Client: This antibody Fv covers a helical stretch, with neighbouring strands and loops, on a Eubacteriales pyridoxamine 5'-phosphate oxidase N-terminal domain-containing protein.

The target is: MNKAYEFLKGCGTFFYSTVDGDKPRVRPFGFLMMFEDKLYFGMGKQKESFKQTVANPNVELCALNKDNAWIRVRGTAVLDDRQEVMDAVFETSPMLKNIYNEKTGNVLGNFYLKDGYAEIADMRGNFESFTF

The starting design is: VH: QITLKESGPTLVKPTQTLTLTCSFSGFGVSIADADIGWIRQPPGKALEWLALIWADDLKLHTTSLKTRLTISKDTSKNQVVLTMTNMDPVDTATYYCARLSHGKHEFGLFYDIWGQGTTVTVSS VL: ELVLTQPPSVSAAPGQKVTISCSGSSSQLLIGYVSWYQQLPGTAPKLLIYDDDERSSGIPDRFSGSKSGTSATLGITGLQTGDEADYYCGTVDFTQDTWVFGGGTELTVL

In silico complex, binder last:
Amino acid sequence: MNKAYEFLKGCGTFFYSTVDGDKPRVRPFGFLMMFEDKLYFGMGKQKESFKQTVANPNVELCALNKDNAWIRVRGTAVLDDRQEVMDAVFETSPMLKNIYNEKTGNVLGNFYLKDGYAEIADMRGNFESFTF
Amino acid sequence: QITLKESGPTLVKPTQTLTLTCSFSGFGVSIADADIGWIRQPPGKALEWLALIWADDLKLHTTSLKTRLTISKDTSKNQVVLTMTNMDPVDTATYYCARLSHGKHEFGLFYDIWGQGTTVTVSS
Amino acid sequence: ELVLTQPPSVSAAPGQKVTISCSGSSSQLLIGYVSWYQQLPGTAPKLLIYDDDERSSGIPDRFSGSKSGTSATLGITGLQTGDEADYYCGTVDFTQDTWVFGGGTELTVL
């Protein structure tokens, strides 16, 4: 069981942070999966987020839950183009297969986090951290 | 010009299985390349999405009715078929088929072509 | 599970402007796109707006769409009596891998 995955999945949407040169960039994402005991996420290869992730793999995910606690998950994004990862993504979310295919022209790039570190906190002073 | 037309029984008894057919027509088009969904509307009520079959035969169903719904393609007849088991008077509705289409954006999906609808009454 | 909430009814006089809201119950609308449908009395729904703000072919420019945060808006200017209809928003529910429609809004032109 991965606590970071369960927290992020419970939030539904998370914000994905990248570095563009020396500037931060952030946008919302909605897909996560656990595969081979790793946390996977993905984006279209045509997106600026993909280019930024490849250029600098130091990334962070952030989400707020219904109780106003938040998680920050950071690590090194590792591109994983294996077909069995893509098959697992489409099995986990069949909707993505209809978005990323030859008909649409969209190509999905999948990453997992290496050396993951997570913090869970709220405004009342509660705090927890762990690695994965 | 692409058109969709629903067909099937107008009256079904409770517990029976409803089978509806969506006929896809137009010059140079095949159901094999189309994404087709089913939506129903009980009298005086809102639209309710039921199911979708993609061009590559992937299928989605509304969670509450998943065990009662089957959606399939018959490419030889250029048709999509919806089957709904164990019909009940609450399933009385107009049933629409519609084509799902993609916009400029990855997650930009919408129903651009709708059939005229077929009204199904479930009554003893 | 994503719920799209619309006001049950709105009204305005001919020639006026009206807006119809579509509020999402989750942050999924930040990554998803909203489409809008018009259903004239006794007819099938018709696509008005897709990709939040793009008009479907043949739709006059007095119909417009926008989205801010988790709320989408359909705007109609220069109201005509022929605009009396039910209006629905729709989008993908990414957590359920399903589609969802809003509850619909009845527009009356008084």

Consultant: All structures and outcomes here are computed predictions, not experimental measurements. Numbering runs sequentially along each chain. I mark antibody residues heavy or light; the rest are the target's.

Client: What does heavy E106W with light Q28S do?

Consultant: Predicted binding is far weaker. Heavy Glu106, in CDR-H3, hydrogen-bonds to Gln46 and Tyr100, forms a salt bridge with Lys47 and rests against Ile99, while light Gln28 only grazes Thr13. The glutamate seems the costlier loss, but the variant has no reliable pose, and the mutations come together.

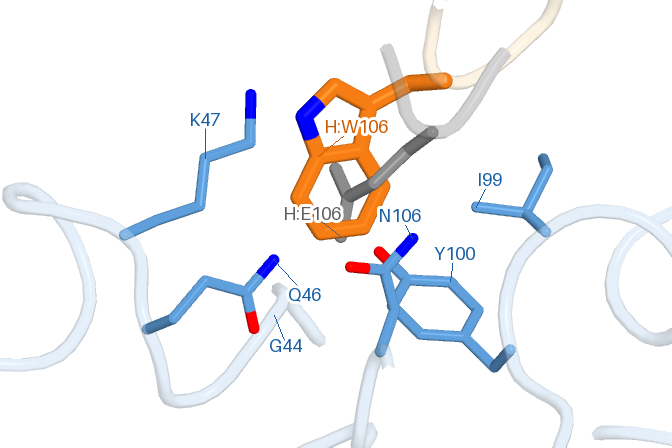
Heavy E106W, with the old side chain gray, the new one orange, and target residues including Gln46, Lys47 and Tyr100 blue. These views use one predicted model apiece and draw its polar contacts as dashes; only those that persist from model to model count as bonds in the text.

Client: And heavy L58R with light D97T?

Consultant: The modelled interface deteriorates sharply. Originally, heavy Leu58 brushes Pro94 and light Asp97 hydrogen-bonds to Ser93. The variant's placement is uncertain, so I cannot divide the blame.

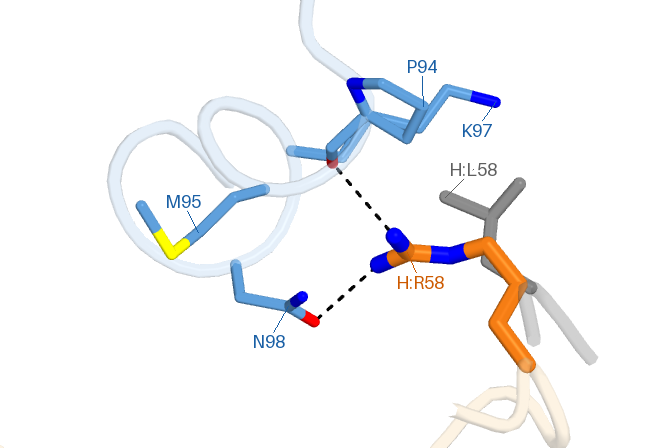
Heavy L58R beside target Pro94, Met95, Lys97 and Asn98.

Client: How about heavy D35E plus light V92K?

Consultant: This pair is predicted to bind much worse, with no trustworthy pose. Heavy Asp35 pairs with the charge of Lys103, and light Val92 sits against Met95. A longer acid might strain the salt bridge, or lysine might bury a charge beside methionine.

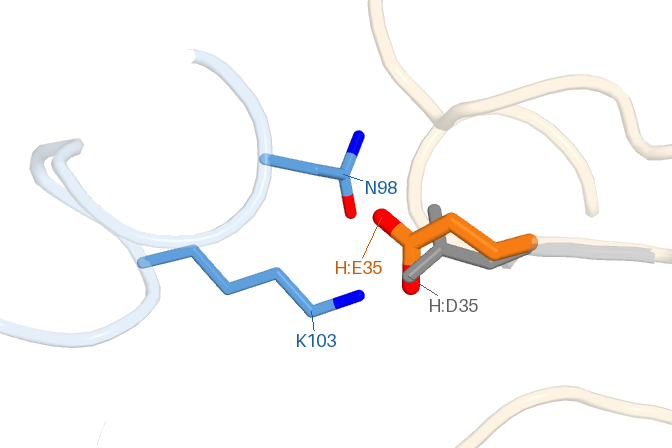
Heavy D35E, laid onto the earlier pose, with target Asn98 and Lys103.

Client: What happens with heavy W54Q?

Consultant: Predicted binding is about the same, so tryptophan stays. Its ring in CDR-H2 lies against Met95 and Asn98; glutamine keeps the Asn98 contact and hydrogen-bonds to the Pro94 backbone. New packing appears elsewhere, but heavy Glu106 loses its bond to Gln46, so gains and losses may cancel.

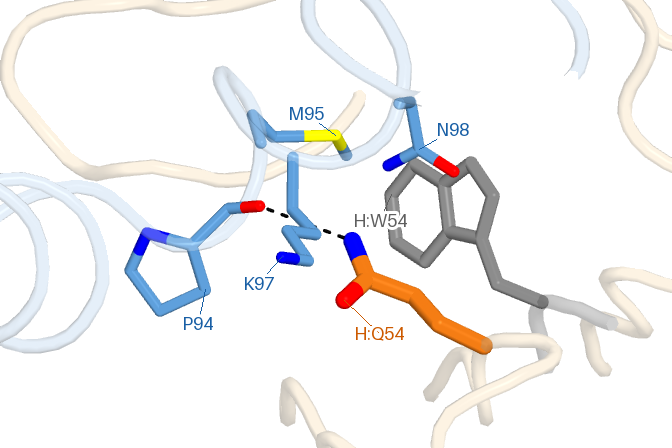
Heavy W54Q with target Pro94, Met95, Lys97 and Asn98.

Client: And heavy E106I?

Consultant: It is predicted to impair binding severely. Isoleucine cannot reproduce glutamate's hydrogen bonds or salt bridge, which may be why no dependable pose emerges.

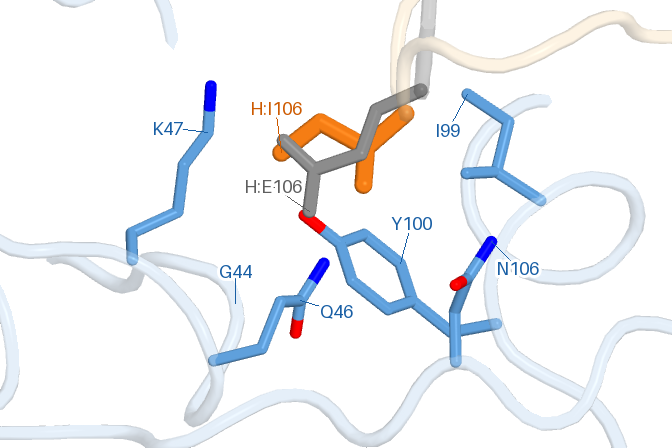
Heavy E106I near target Gln46, Lys47 and Tyr100.

Client: What about heavy F107A?

Consultant: Predicted binding is weaker. This CDR-H3 phenylalanine presses on Leu96 and Ile99 in the helix, whereas alanine scarcely reaches Ile99. New contacts from heavy Leu60 and light Asp97 apparently cannot replace that hydrophobic coverage.

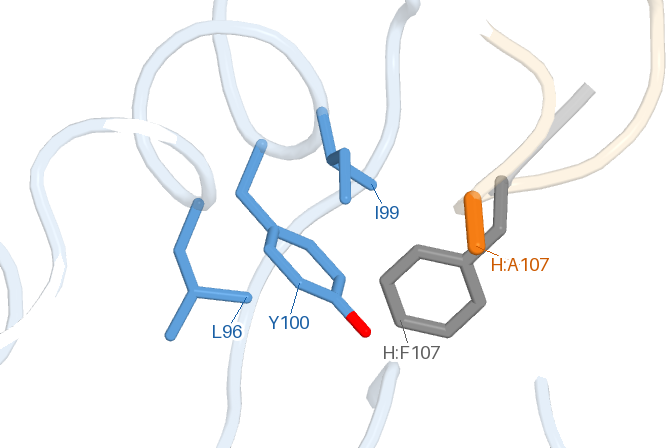
Heavy F107A with target Leu96, Ile99 and Tyr100.

Client: How does heavy L58R fare alone?

Consultant: It is predicted to bind worse. Where leucine in CDR-H2 just skims Pro94, arginine bonds to that residue's backbone and leans on Lys97. These added contacts don't explain the decline.

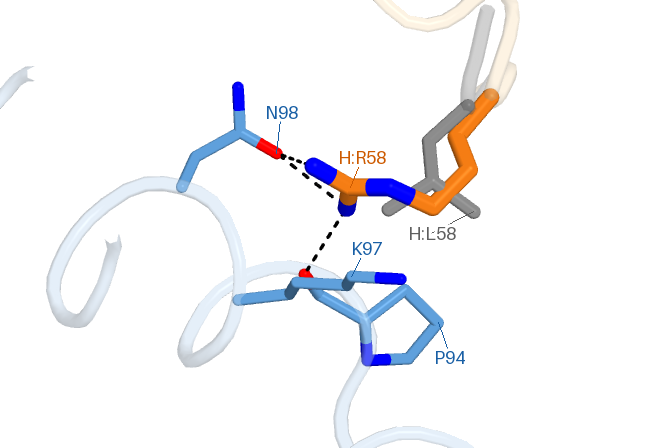
Heavy L58R with target Pro94, Lys97 and Asn98.

Client: And heavy E106Y?

Consultant: The modelled interface deteriorates greatly, leaving the pose in doubt. Tyrosine can hydrogen-bond, but it is bulky and neutral, probably a poor substitute for a carboxylate beside Lys47.

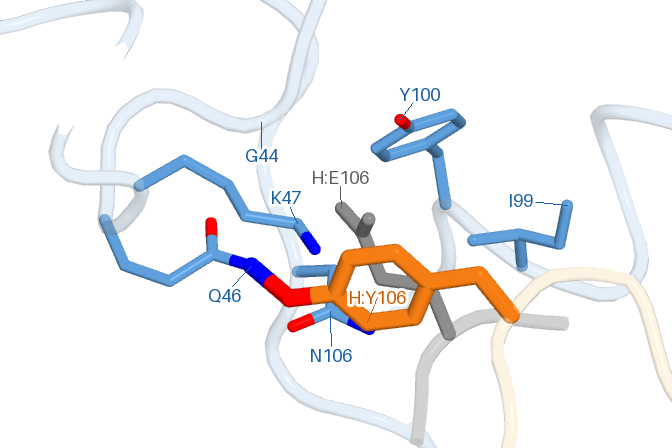
Heavy E106Y beside target Gln46, Lys47 and Tyr100.

Client: What does heavy F107Q give?

Consultant: Much weaker predicted binding, and no credible placement. A polar amide presumably suits the greasy Leu96 and Ile99 surface less than the ring does.

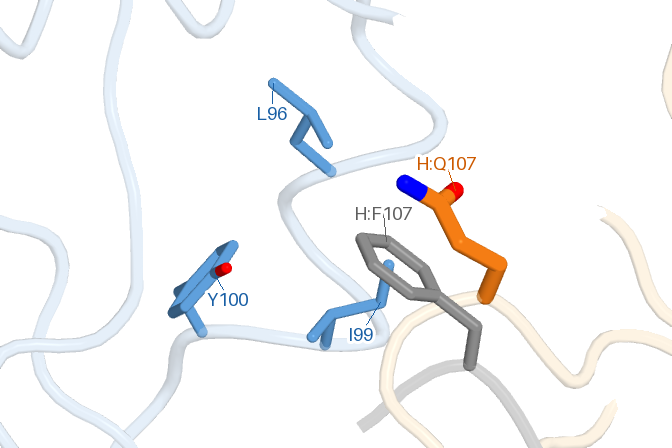
Heavy F107Q near target Leu96, Ile99 and Tyr100.

Client: And heavy E106L?

Consultant: It is predicted to bind far worse, again without a settled pose. Like tryptophan, isoleucine and tyrosine, leucine removes the carboxylate, suggesting that glutamate's charge and hydrogen bonds matter more than bulk here.

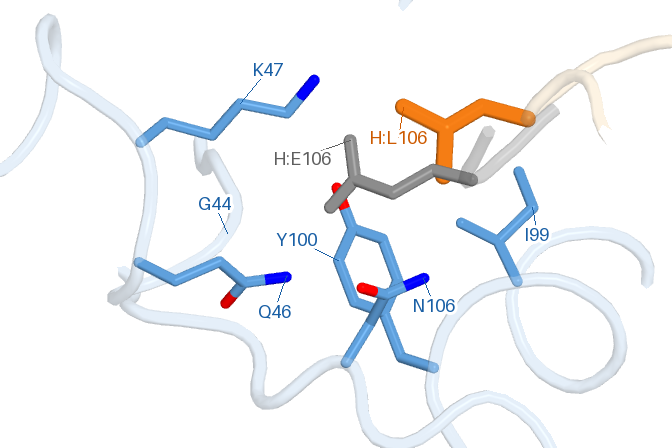
Heavy E106L with target Gln46, Lys47 and Tyr100.

Client: What about light F94L?

Consultant: Predicted binding is stronger, and this replaces the start as the best design so far. Neither side chain at this CDR-L3 position touches the target consistently, but heavy Leu109 gains contact with Ile99. The effect may be indirect, through how the loops settle together.

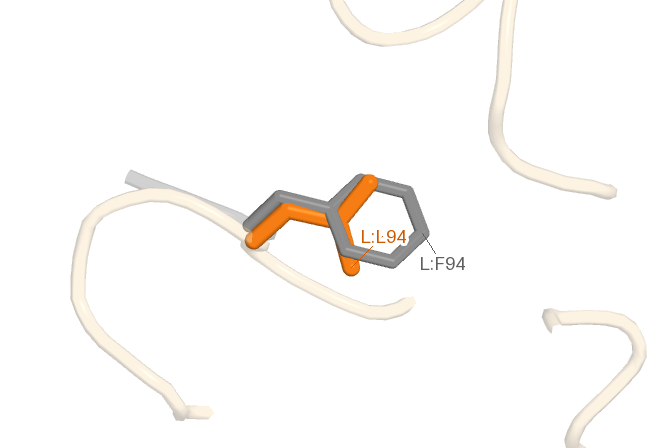
Light F94L, with no target residue close enough to draw.

Client: On that background, what does heavy L109G do?

Consultant: It is predicted to impair binding greatly. This CDR-H3 leucine rests on Ile99; glycine merely grazes Met95, and the pose shifts. Heavy Trp54 gains packing and heavy Asp56 a salt bridge, but hydrogen bonds to Gln46, Asn98 and Lys103 disappear. The leucine probably braces the loop against the helix.

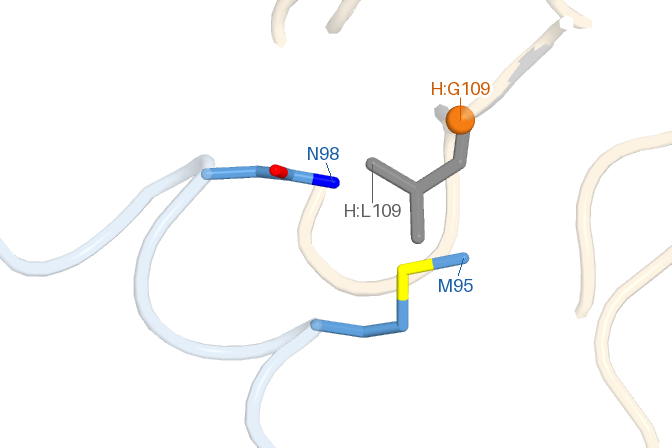
Heavy L109G, the old binder laid onto the new pose, with target Met95 and Asn98.

Client: And light L30T?

Consultant: The modelled interface deteriorates. Light Leu30, in CDR-L1, covers Phe15 and Pro28 on the strands. Threonine hardly touches Pro28 and misses Phe15, perhaps because it is too short.

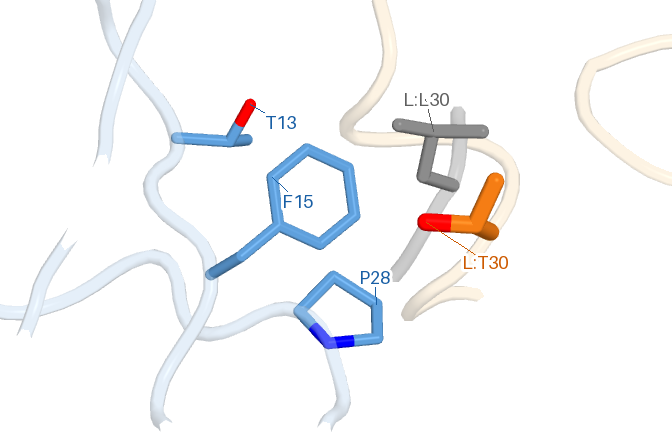
Light L30T with target Thr13, Phe15 and Pro28.

Client: How does light L30Q compare?

Consultant: Predicted binding is essentially level with the best design so far, so leucine stays. Glutamine loses Phe15 but holds Pro28, while a few contacts change elsewhere. Taken with threonine, this suggests that reach matters more than strict hydrophobicity.

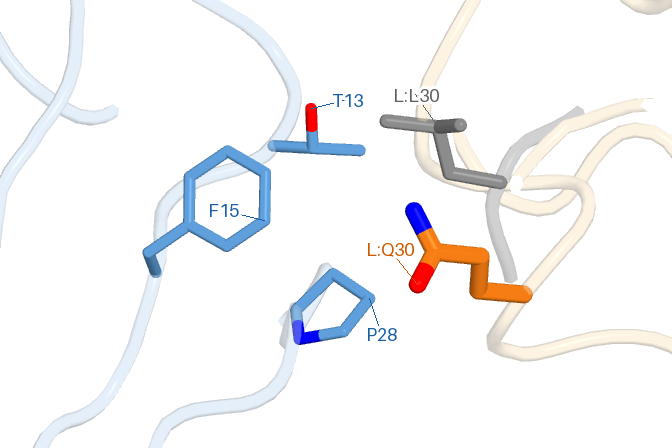
Light L30Q beside target Thr13, Phe15 and Pro28.

Client: What about light D97E?

Consultant: It is predicted to improve binding, and joins light F94L in the best design so far. In that background, the CDR-L3 aspartate bonds to Ser93 and touches Met95. Glutamate keeps both, adding packing against Ser93 and a hydrogen bond to the Met95 backbone. Its extra methylene likely supplies the reach.

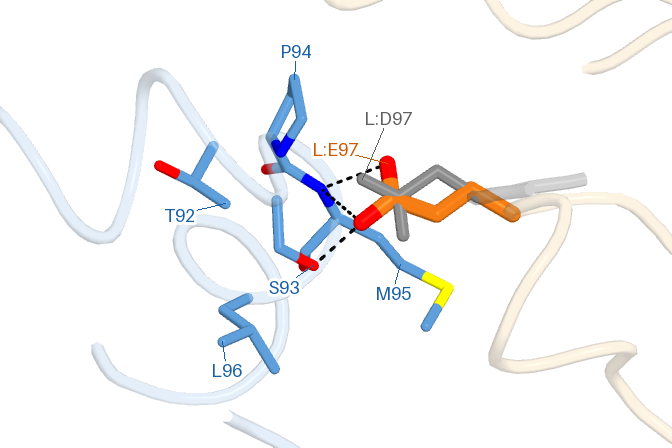
Light D97E with target Ser93, Pro94 and Met95.

Client: And heavy L60F with light S56A?

Consultant: The modelled interface improves, and both are kept. Heavy Leu60 in CDR-H2 has no lasting target contact, whereas phenylalanine reaches Met95. Heavy Phe107 now meets Met95 too, although light Glu97 loses its hydrogen bond to Ser93. Light position 56, in CDR-L2, makes no regular contact either way. Enclosing the methionine is a plausible cause, but neither mutation is assessed alone.

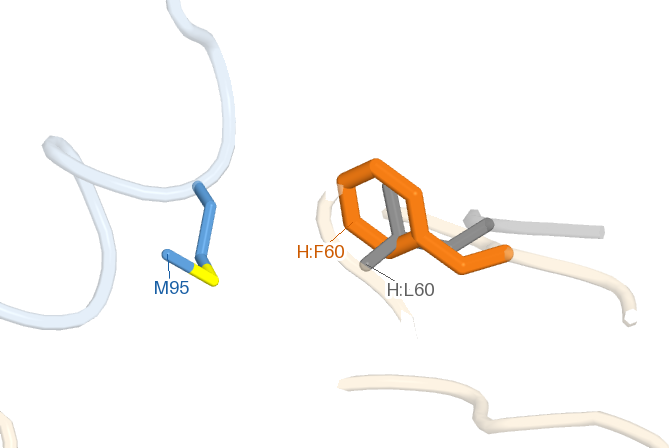
Heavy L60F beside target Met95.

Client: Which design is best overall?

Consultant: The one combining heavy L60F with light S56A, F94L and D97E. It is predicted to bind far better than the start, with a confidently modelled interface.

Its sequence is: VH: QITLKESGPTLVKPTQTLTLTCSFSGFGVSIADADIGWIRQPPGKALEWLALIWADDLKFHTTSLKTRLTISKDTSKNQVVLTMTNMDPVDTATYYCARLSHGKHEFGLFYDIWGQGTTVTVSS VL: ELVLTQPPSVSAAPGQKVTISCSGSSSQLLIGYVSWYQQLPGTAPKLLIYDDDERASGIPDRFSGSKSGTSATLGITGLQTGDEADYYCGTVDLTQETWVFGGGTELTVL

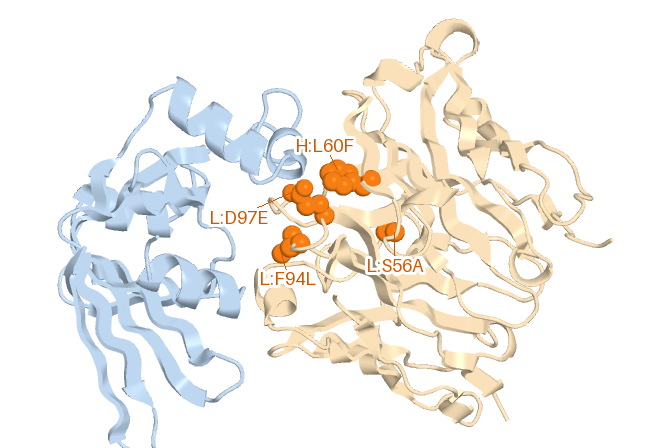
The whole final complex, target pale blue and binder pale orange, with side chains that differ from the start as orange spheres.

Client: So what does this target want from a binder?

Consultant: The predictions favor hydrophobic coverage of the helix at Met95, Leu96 and Ile99: phenylalanine at heavy 107, leucine at heavy 109 and, less certainly, phenylalanine at heavy 60 and valine at light 92. Leucine at light 94 seems to help indirectly.

Around that patch they favor well-placed acids: heavy Glu106 for Gln46 and Tyr100, light Glu97 for the Met95 backbone, and probably heavy Asp35 for Lys103. Light 30 appears to need enough length to cover Pro28, and glutamine is tolerated there and at heavy 54.

They argue against trading heavy Glu106 for aliphatic or aromatic residues, shrinking heavy Phe107 or Leu109, making heavy 107 polar, or putting arginine at heavy 58, even though it adds contacts.